Mutating a nanobody against a Microvirga TIGR02301 family protein

The target, a TIGR02301 family protein from Microvirga, possibly a single domain of it: MAYRTMPSVRQAMFLWRRQKRPLRLNRNLVAAVFLLTVLGPLRPTLADEFDLLAAIKGAAPLNDLWQACAAAYVKPRIESRQSSVAVVGNALRKCRTEEGRLRRFLVGKVGRKSAGTVISQLREKYRSDLITIIDARRKGD

The starting binder, a nanobody of 114 residues: DVQLQESGGGLVQAGGSLRLSCAASGSNFFYLVMGWWRQAPGKEREFVARIDINGGTKLADSVKGRFTISIDSAENTLALQMNRLKPEDTAVYYCFAYSFGEYWGQGTQVTVSS

The two are predicted to dock like this:
């Protein structure tokens, strides 16, 4: 059954460790380390699959830091007199360094064009989510 | 959040073909990797095929030359064309996506009779 939740800055920003692997391959550290260190040279097909996905997953901590930077800016300003659009615009400007680190990592993995597409889509998602959260909190939700 | 829904599974004779589809729902869906994994009864889940955001593909050795993976980026629909199916291809096929989190479909059954 597909997972269905309200988008939440808190949920998206605090926990990116939830990608509980496929039943077995990402079950825990031991399995991943074992496959990469012991079986990699002996099982090229499996090693190739892990190498690509593992490399791309290295972006997750950088994305977490970007989200955390934006959340930290927004949190004390939730009830401020500024519009939610202005608060979020300022948060994203404040967090350009974190965005840049993620962008550079992605350029190395997927190229400049695809990295730009991903960053643009993430920025719009974070902007929309944060605006929604601020508006909901101001309304009493 | 992203929801993935597979379709196109069913019963087919050995040597036949099926085309699986996976629709990703969500207004802001994007992916870094999408793909297919399968699990036969009593066996561990195994990799079948993947495609990345640049269109690069990888298929498991057991399906190379028989399966083709593709994606319609306009509709965010992943497809797996399965030709020359064998009884050992019988499994539940799961759609998978990575987008700063792992997303899995509920699976669709493929049964290949001899």
């Amino acid at each position: 059954m597909a997972y269905r939740t309200m988008p939440s800055v808190r949920q998206a920003m605090f926990l990116w460790r939830r990608q509980k692997r496929p039943l077995r391959l990402n079950r825990n550290l031991v399995a991943a380390v074992f496959l990469l260190t012991v079986l990699g040279p002996l099982r090229p097909t499996l090693a190739d699959e892990f190498d690509l996905l593992a490399a791309i997953k290295g972006a997750a901590p950088l994305n977490d830091l970007w989200q955390a930077c934006a959340a930290a800016y927004v949190k004390p300003r939730i009830e401020s007199r500024q519009s939610s659009v202005a608060v979020v615009g300022n948060a994203l400007r404040k967090c350009r360094t974190e965005e840049g680190r993620l962008r550079r990592f992605l350029v190395g993995k997927v190229g400049r064009k695809s990295a730009g597409t991903v960053i643009s889509q993430l920025r719009e998602k974070y902007r929309s989510d944060l605006i929604t959260i601020i508006d909901a909190r101001r309304k009493g939700d | 959040d992203v929801q993935l829904q597979e379709s196109g599974g069913g019963l087919v004779q050995a040597g036949g073909s099926l085309r699986l589809s996976c629709a990703a729902s969500g207004s802001n869906f994007f992916y870094l990797v999408m793909g297919w994994w399968r699990q036969a009864p009593g066996k561990e889940r195994e990799f079948v095929a993947r495609i990345d955001i640049n269109g690069g593909t990888k298929l498991a050795d057991s399906v190379k030359g028989r399966f083709t993976i593709s994606i319609d980026s306009a509709e965010n629909t992943l497809a797996l064309q399965m030709n020359r199916l064998k009884p050992e291809d019988t499994a539940v096929y799961y759609c998978f996506a990575y987008s700063f989190g792992e997303y899995w479909g509920q699976g669709t059954q493929v049964t290949v009779s001899s």

The site is mostly helical, with one stretch of the target running from L52 to N63 and another from L102 to L122. Both mix hydrophobic side chains with polar and charged ones. Residues are numbered sequentially along each chain, not by an antibody numbering scheme. Every structure and effect described here is computed by a predictive model, not measured. Each design is made from, and compared with, the best one so far, called the reference.

Is Y98→F predicted to make this binder stickier to the target? No, far less sticky. The binder's Y98, in CDR3, lies against the target's L53, I56 and K57, whereas the phenylalanine variant cannot be placed on the target with confidence. Only a hydroxyl is removed, which suggests that this polar group matters, although the contacts do not show how.

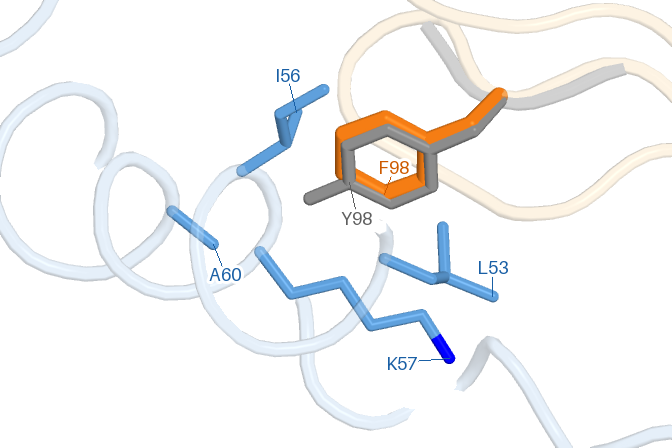
Y98→F is laid onto the earlier pose beside target L53, I56, K57 and A60, with the old side chain gray, the new one orange and the target blue. Dashes in these pictures mark polar contacts in a single prediction; the text follows the consensus of the predictions, so the two can differ.

What does D52→N do to the binder's predicted affinity? It lowers it sharply. D52, in the binder's CDR2, only grazes the target's L52, and with asparagine there the model finds no reliable binding arrangement. The mutation removes a charge while keeping much the same shape, and so faint a contact does not explain so large a loss.

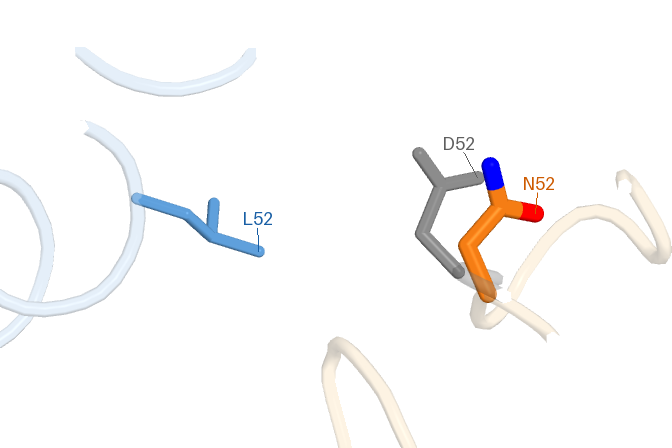
D52→N is shown beside target L52.

Does F96→M leave modelled binding intact? Yes, and it improves it. F96, at the base of the binder's CDR3, rests on the target's L53, which methionine merely brushes. The binder shifts, however, and its V33 comes to rest on that leucine. A slimmer, flexible side chain may let the neighboring surface settle more closely. This design becomes the reference.

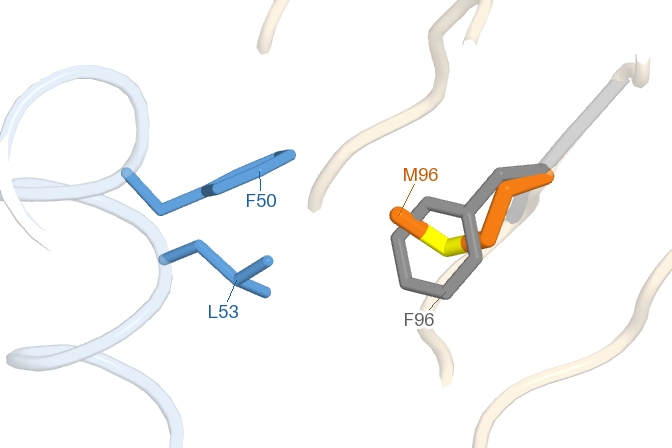
F96→M is shown near target F50 and L53, with the old binder laid onto the new pose.

Where does the F29→R variant stand in predicted binding? Behind the reference. F29, in the binder's CDR1, lightly touches the target's Q121, while arginine finds no lasting partner. The binder moves: its F30 leaves target V118 and reaches K125, its L32 picks up V118, and its I53 trades target V110 and S114 for Q121. The cost probably comes from this rearrangement, which exchanges some hydrophobic partners for polar ones.

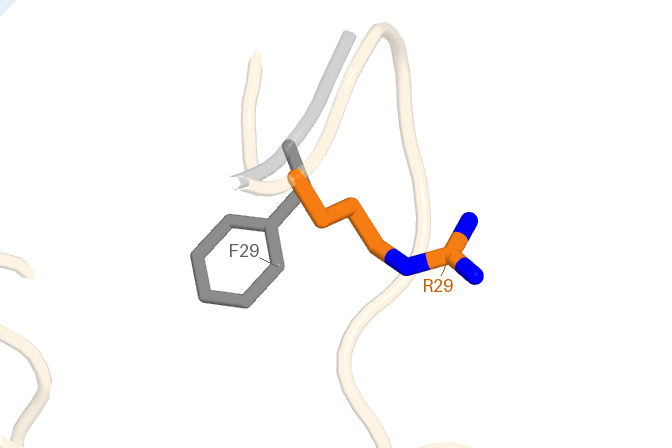
F29→R is shown with the old binder laid onto the new pose and no target residue close enough to draw.

Is D52→V expected to make the binder stickier? Yes, stickier. In the current reference, the binder's D52 presses against the target's L52, and valine does too. The binder's L32 gains target V118, while its N54 gives up a hydrogen bond to target S114 and leans on V110. A small hydrophobic side chain plausibly suits a leucine neighbor better than either aspartate or asparagine. The reference now carries F96→M + D52→V.

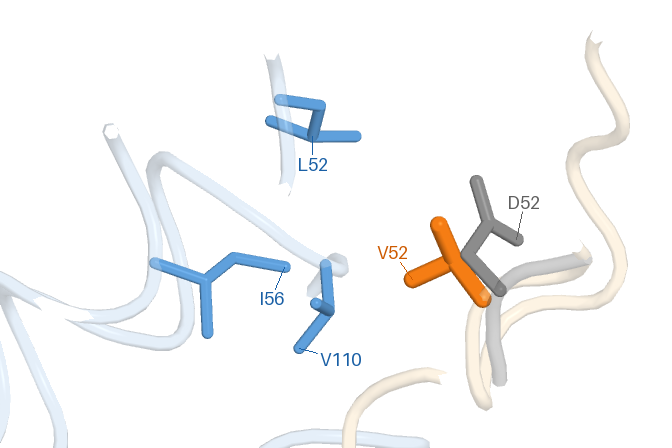
D52→V is shown among target L52, I56 and V110.

What does Y98→G do to computed affinity? It lowers it greatly. Glycine removes the whole CDR3 side chain that covers the target's L53, I56 and K57, and no dependable model of the complex emerges. Lost packing and a more flexible loop could both contribute.

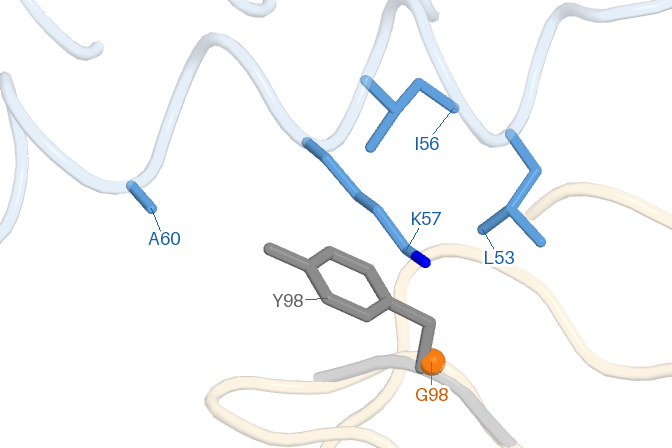
Y98→G is laid onto the earlier pose beside target L53, I56, K57 and A60.

Does Y98→F, made this time on the reference carrying M96 and V52, leave predicted binding intact? No, it severely impairs it. The binder's tyrosine still lies across the target's L53, I56 and K57, and with phenylalanine the binder's placement is again uncertain. The same outcome on two backgrounds strengthens the inference that a purely hydrocarbon ring is not enough here.

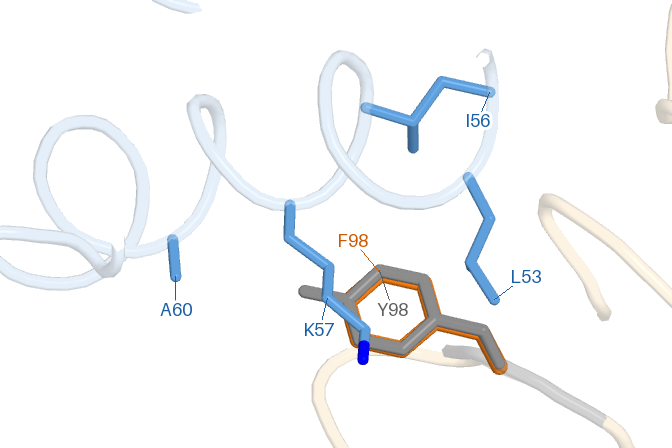
Y98→F is laid onto the earlier design's pose next to target L53, I56, K57 and A60.

Where does F100→L put the binder in modelled binding? Behind the reference. F100, in the binder's CDR3, sits against the target's A59, A60, N63 and L122, bridging the two stretches of the site. Leucine keeps A59, N63 and L122 but loses A60, and the binder shifts. It is hydrophobic too, but probably fills this space less well than a flat ring.

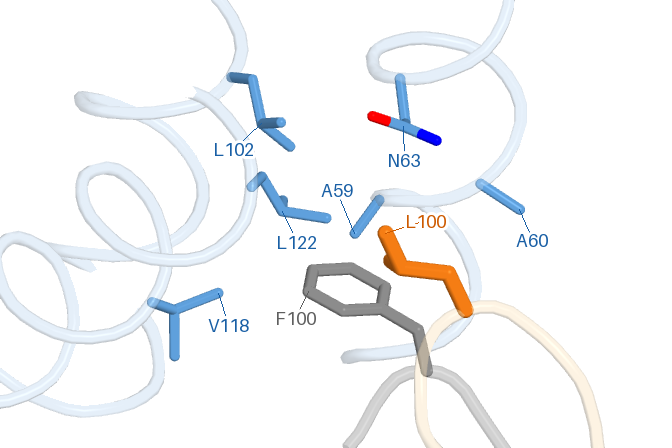
F100→L is shown among target A59, A60, N63, L102, V118 and L122.

Is Y98→W predicted to make the binder stickier? No, about equally sticky. Tryptophan keeps the tyrosine's hold on the target's I56 and K57 and exchanges L53 for A60. Elsewhere, the binder's V52 gains target I56 and its F100 gains target V118. Tyrosine and tryptophan both combine an aromatic ring with a hydrogen-bond donor, which could be why they succeed where phenylalanine and glycine fall short, though no such bond is seen. The reference keeps Y98.

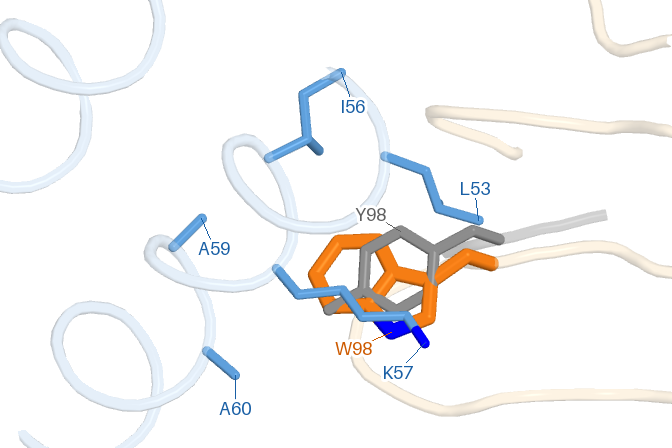
Y98→W is shown beside target L53, I56, K57, A59 and A60.

What does Y31→G do to expected affinity? It lowers it by a wide margin. Neither tyrosine nor glycine at this CDR1 position has a stable contact with the target. Yet the binder changes position, and its framework residue W37 loses the target's L53. The effect looks indirect: Y31 may support the shape of the loop, while glycine lets it loosen.

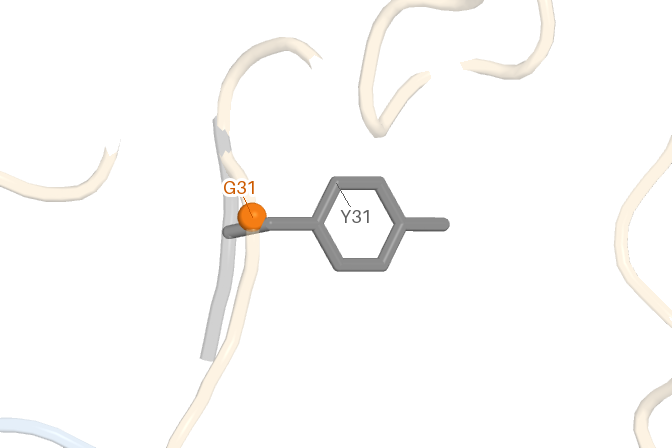
Y31→G is shown with the old binder laid onto the new pose and no target residue near enough to draw.

Does F100→R leave computed binding intact? No, it impairs it heavily. The binder's phenylalanine nestles against the target's A59, A60, N63 and L122, whereas the arginine variant has no trustworthy placement. A long, positively charged side chain is likely a poor match for this largely hydrophobic spot.

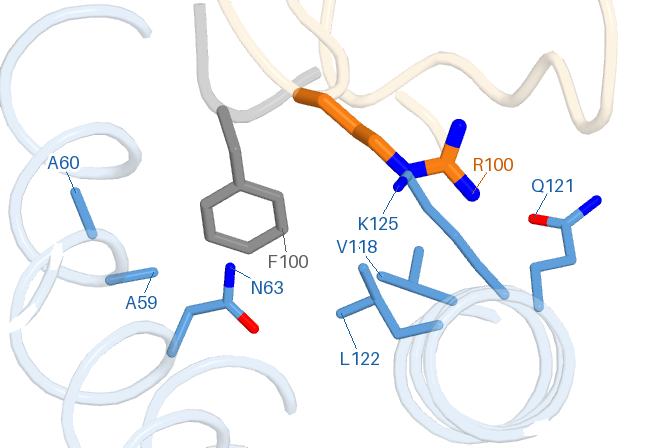
F100→R is laid onto the earlier pose near target A59, A60, N63, V118, Q121, L122 and K125.

How does the F100→I variant compare in predicted binding? It falls behind the reference. Isoleucine touches the target's A59, A60, N63 and L122, just as the binder's phenylalanine does, but the binder sits differently. The contacts alone do not account for the drop. As with leucine, a smaller branched side chain may fit the same neighbors less snugly.

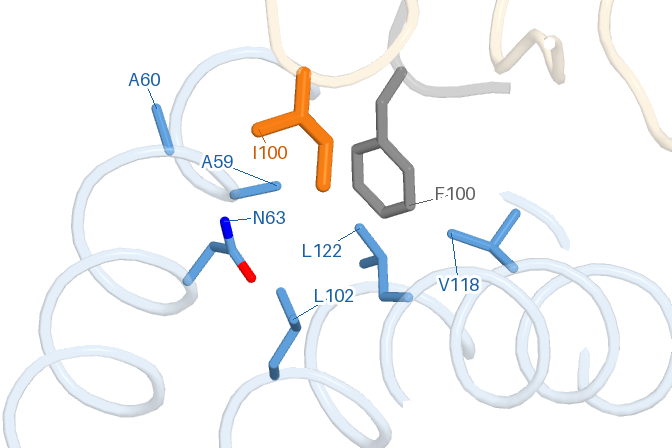
F100→I is shown among target A59, A60, N63, L102, V118 and L122.

Does G56→N make the binder stickier in the model? Yes, stickier. G56, in the binder's CDR2, has no consistent contact with the target, while asparagine reaches the target's L52. No new hydrogen bond appears, so the gain probably comes from covering more of a leucine that the binder's V52 already touches. The reference now carries F96→M + D52→V + G56→N.

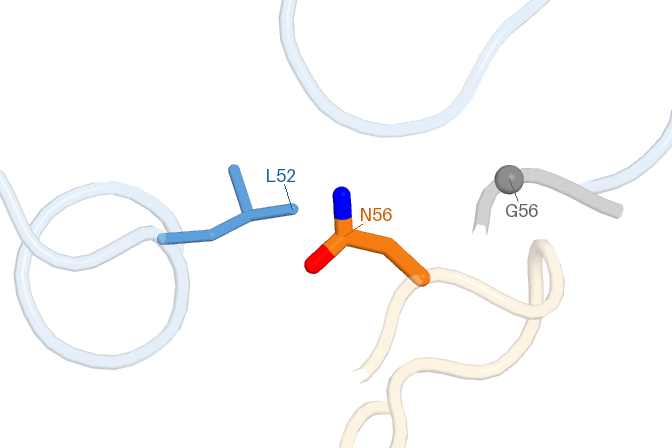
G56→N is shown beside target L52.

What does V52→W do to predicted affinity? It lowers it steeply. The binder's V52 fits against the target's L52 and I56. Tryptophan keeps L52 and reaches target A55 and V110, but loses I56 and displaces the binder. The binder's L32 trades target I56 and V118 for L106, and its V33 comes off target L53. The position seems to need a side chain that is compact as well as hydrophobic.

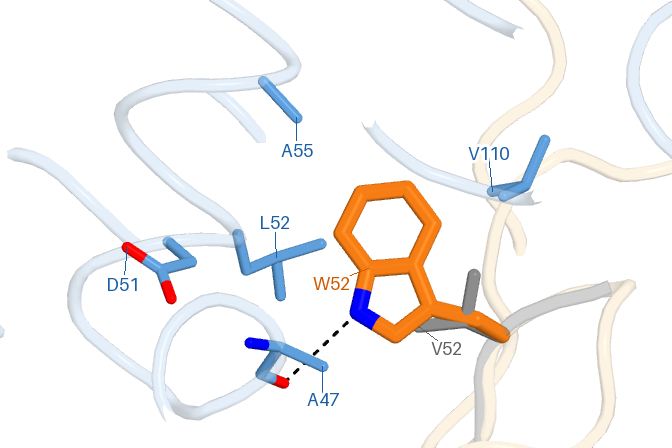
V52→W is shown near target D51, L52, A55 and V110, with the old binder laid onto the new pose.

Is binding expected to stay intact with F100→V? No, it is greatly impaired. In this reference the binder's F100 touches the target's A59, A60, N63, L102 and L122, and valine keeps only N63. The binder shifts, and although its L32 gains target L106, its V52 loses target L52, its Y98 loses target L53, and its E102 no longer rests against target K57. Valine is probably too short to anchor CDR3, with effects that spread across the interface.

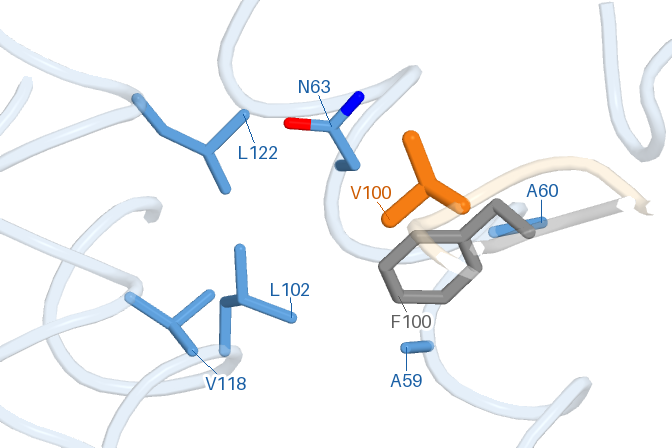
F100→V is shown among target A59, A60, N63, L102, V118 and L122.

Where does the I53→L variant stand in computed binding? Behind the reference. I53, in the binder's CDR2, lies against the target's V110 and V118, while leucine meets target S114 instead. The two side chains are the same size but branch at different points. Isoleucine's shape apparently suits the hydrophobic valines, and a small polar serine is a poor substitute for them.

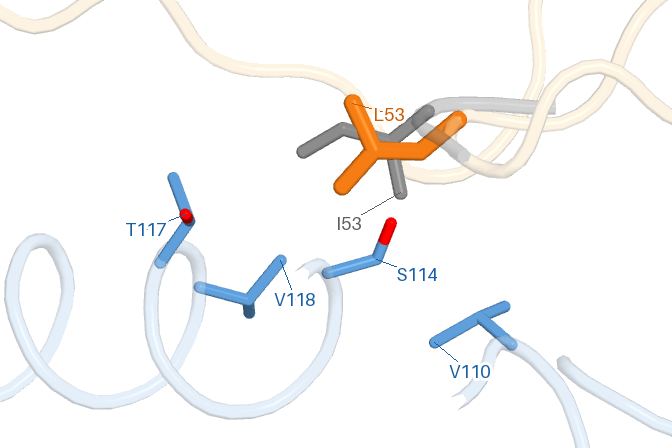
I53→L is shown beside target V110, S114, T117 and V118.

Is F100→W predicted to make the binder stickier? No, much less sticky. Tryptophan meets the same target residues as the binder's phenylalanine: A59, A60, N63, L102 and L122. The binder moves, and its R50 gains target L52. These contacts do not explain the loss, but the larger ring may fit only by pushing the binder into a less favorable position.

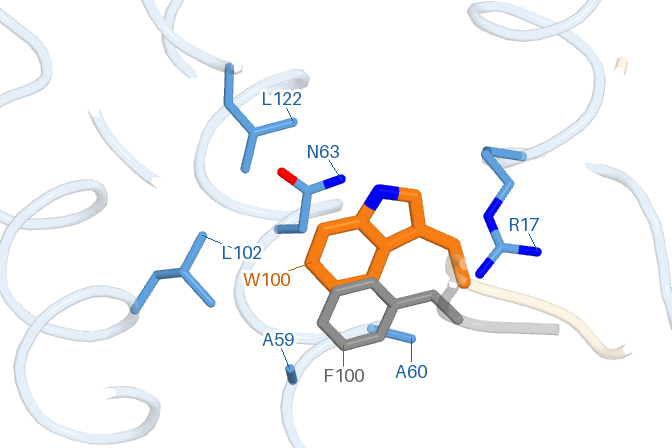
F100→W is shown near target A59, A60, N63, L102 and L122, with the old binder laid onto the new pose.

What does L32→M do to modelled affinity? Nothing meaningful; it holds steady. L32, in the binder's CDR1, touches the target's I56 and V118, and methionine reaches both, although the binder's F30 loses target V118. Either medium-sized hydrophobic side chain seems able to span this gap. The reference keeps L32.

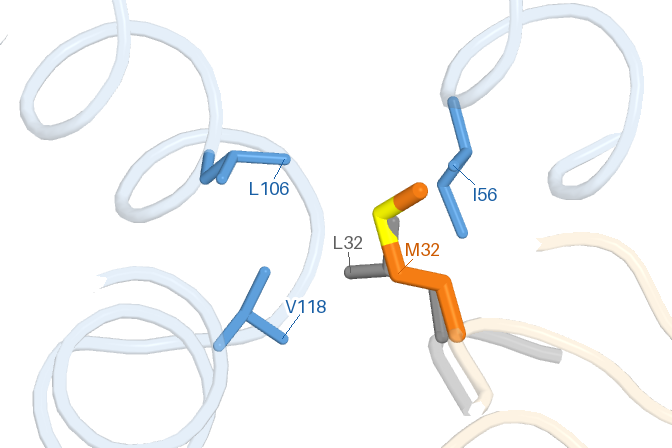
L32→M is shown among target I56, L106 and V118.

The best design overall carries F96→M + D52→V + G56→N. It is predicted to bind far better than the starting binder, and its interface is modelled with confidence.

Its sequence: DVQLQESGGGLVQAGGSLRLSCAASGSNFFYLVMGWWRQAPGKEREFVARIVINGNTKLADSVKGRFTISIDSAENTLALQMNRLKPEDTAVYYCMAYSFGEYWGQGTQVTVSS

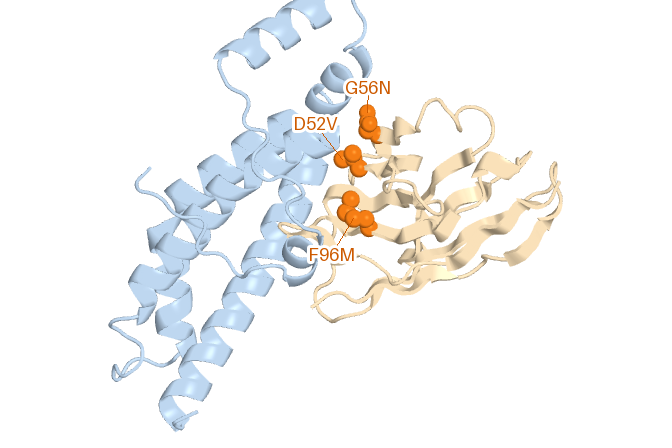
The whole final complex is shown with the target pale blue, the binder pale orange and the side chains that differ from the start as orange spheres.

For this target, the predictions favor a closely fitted, mostly hydrophobic surface anchored by aromatic residues in CDR3. Binder position 100 does best with phenylalanine, set against the target's A59, A60, N63, L102 and L122. Position 98 favors tyrosine or tryptophan over the target's I56 and K57, and the binder's E102 forms a salt bridge with that lysine. At position 96, methionine is favored over phenylalanine, with the binder's V33 and W37 covering target L53.

In CDR2, the predictions favor a compact valine at 52 and an asparagine at 56, both against target L52, and isoleucine at 53 against target V110 and V118. In CDR1, position 32 accepts leucine or methionine between target I56 and V118, while F30 lies on target V118, Q121 and L122.

The changes they disfavor are smaller, larger or charged replacements for the binder's F100, phenylalanine or glycine at 98, polar or bulky side chains at 52, and leucine at 53. They also favor keeping the binder's F29 and Y31, whose replacement by arginine and glycine, respectively, weakens predicted binding even though these residues have little or no contact with the target.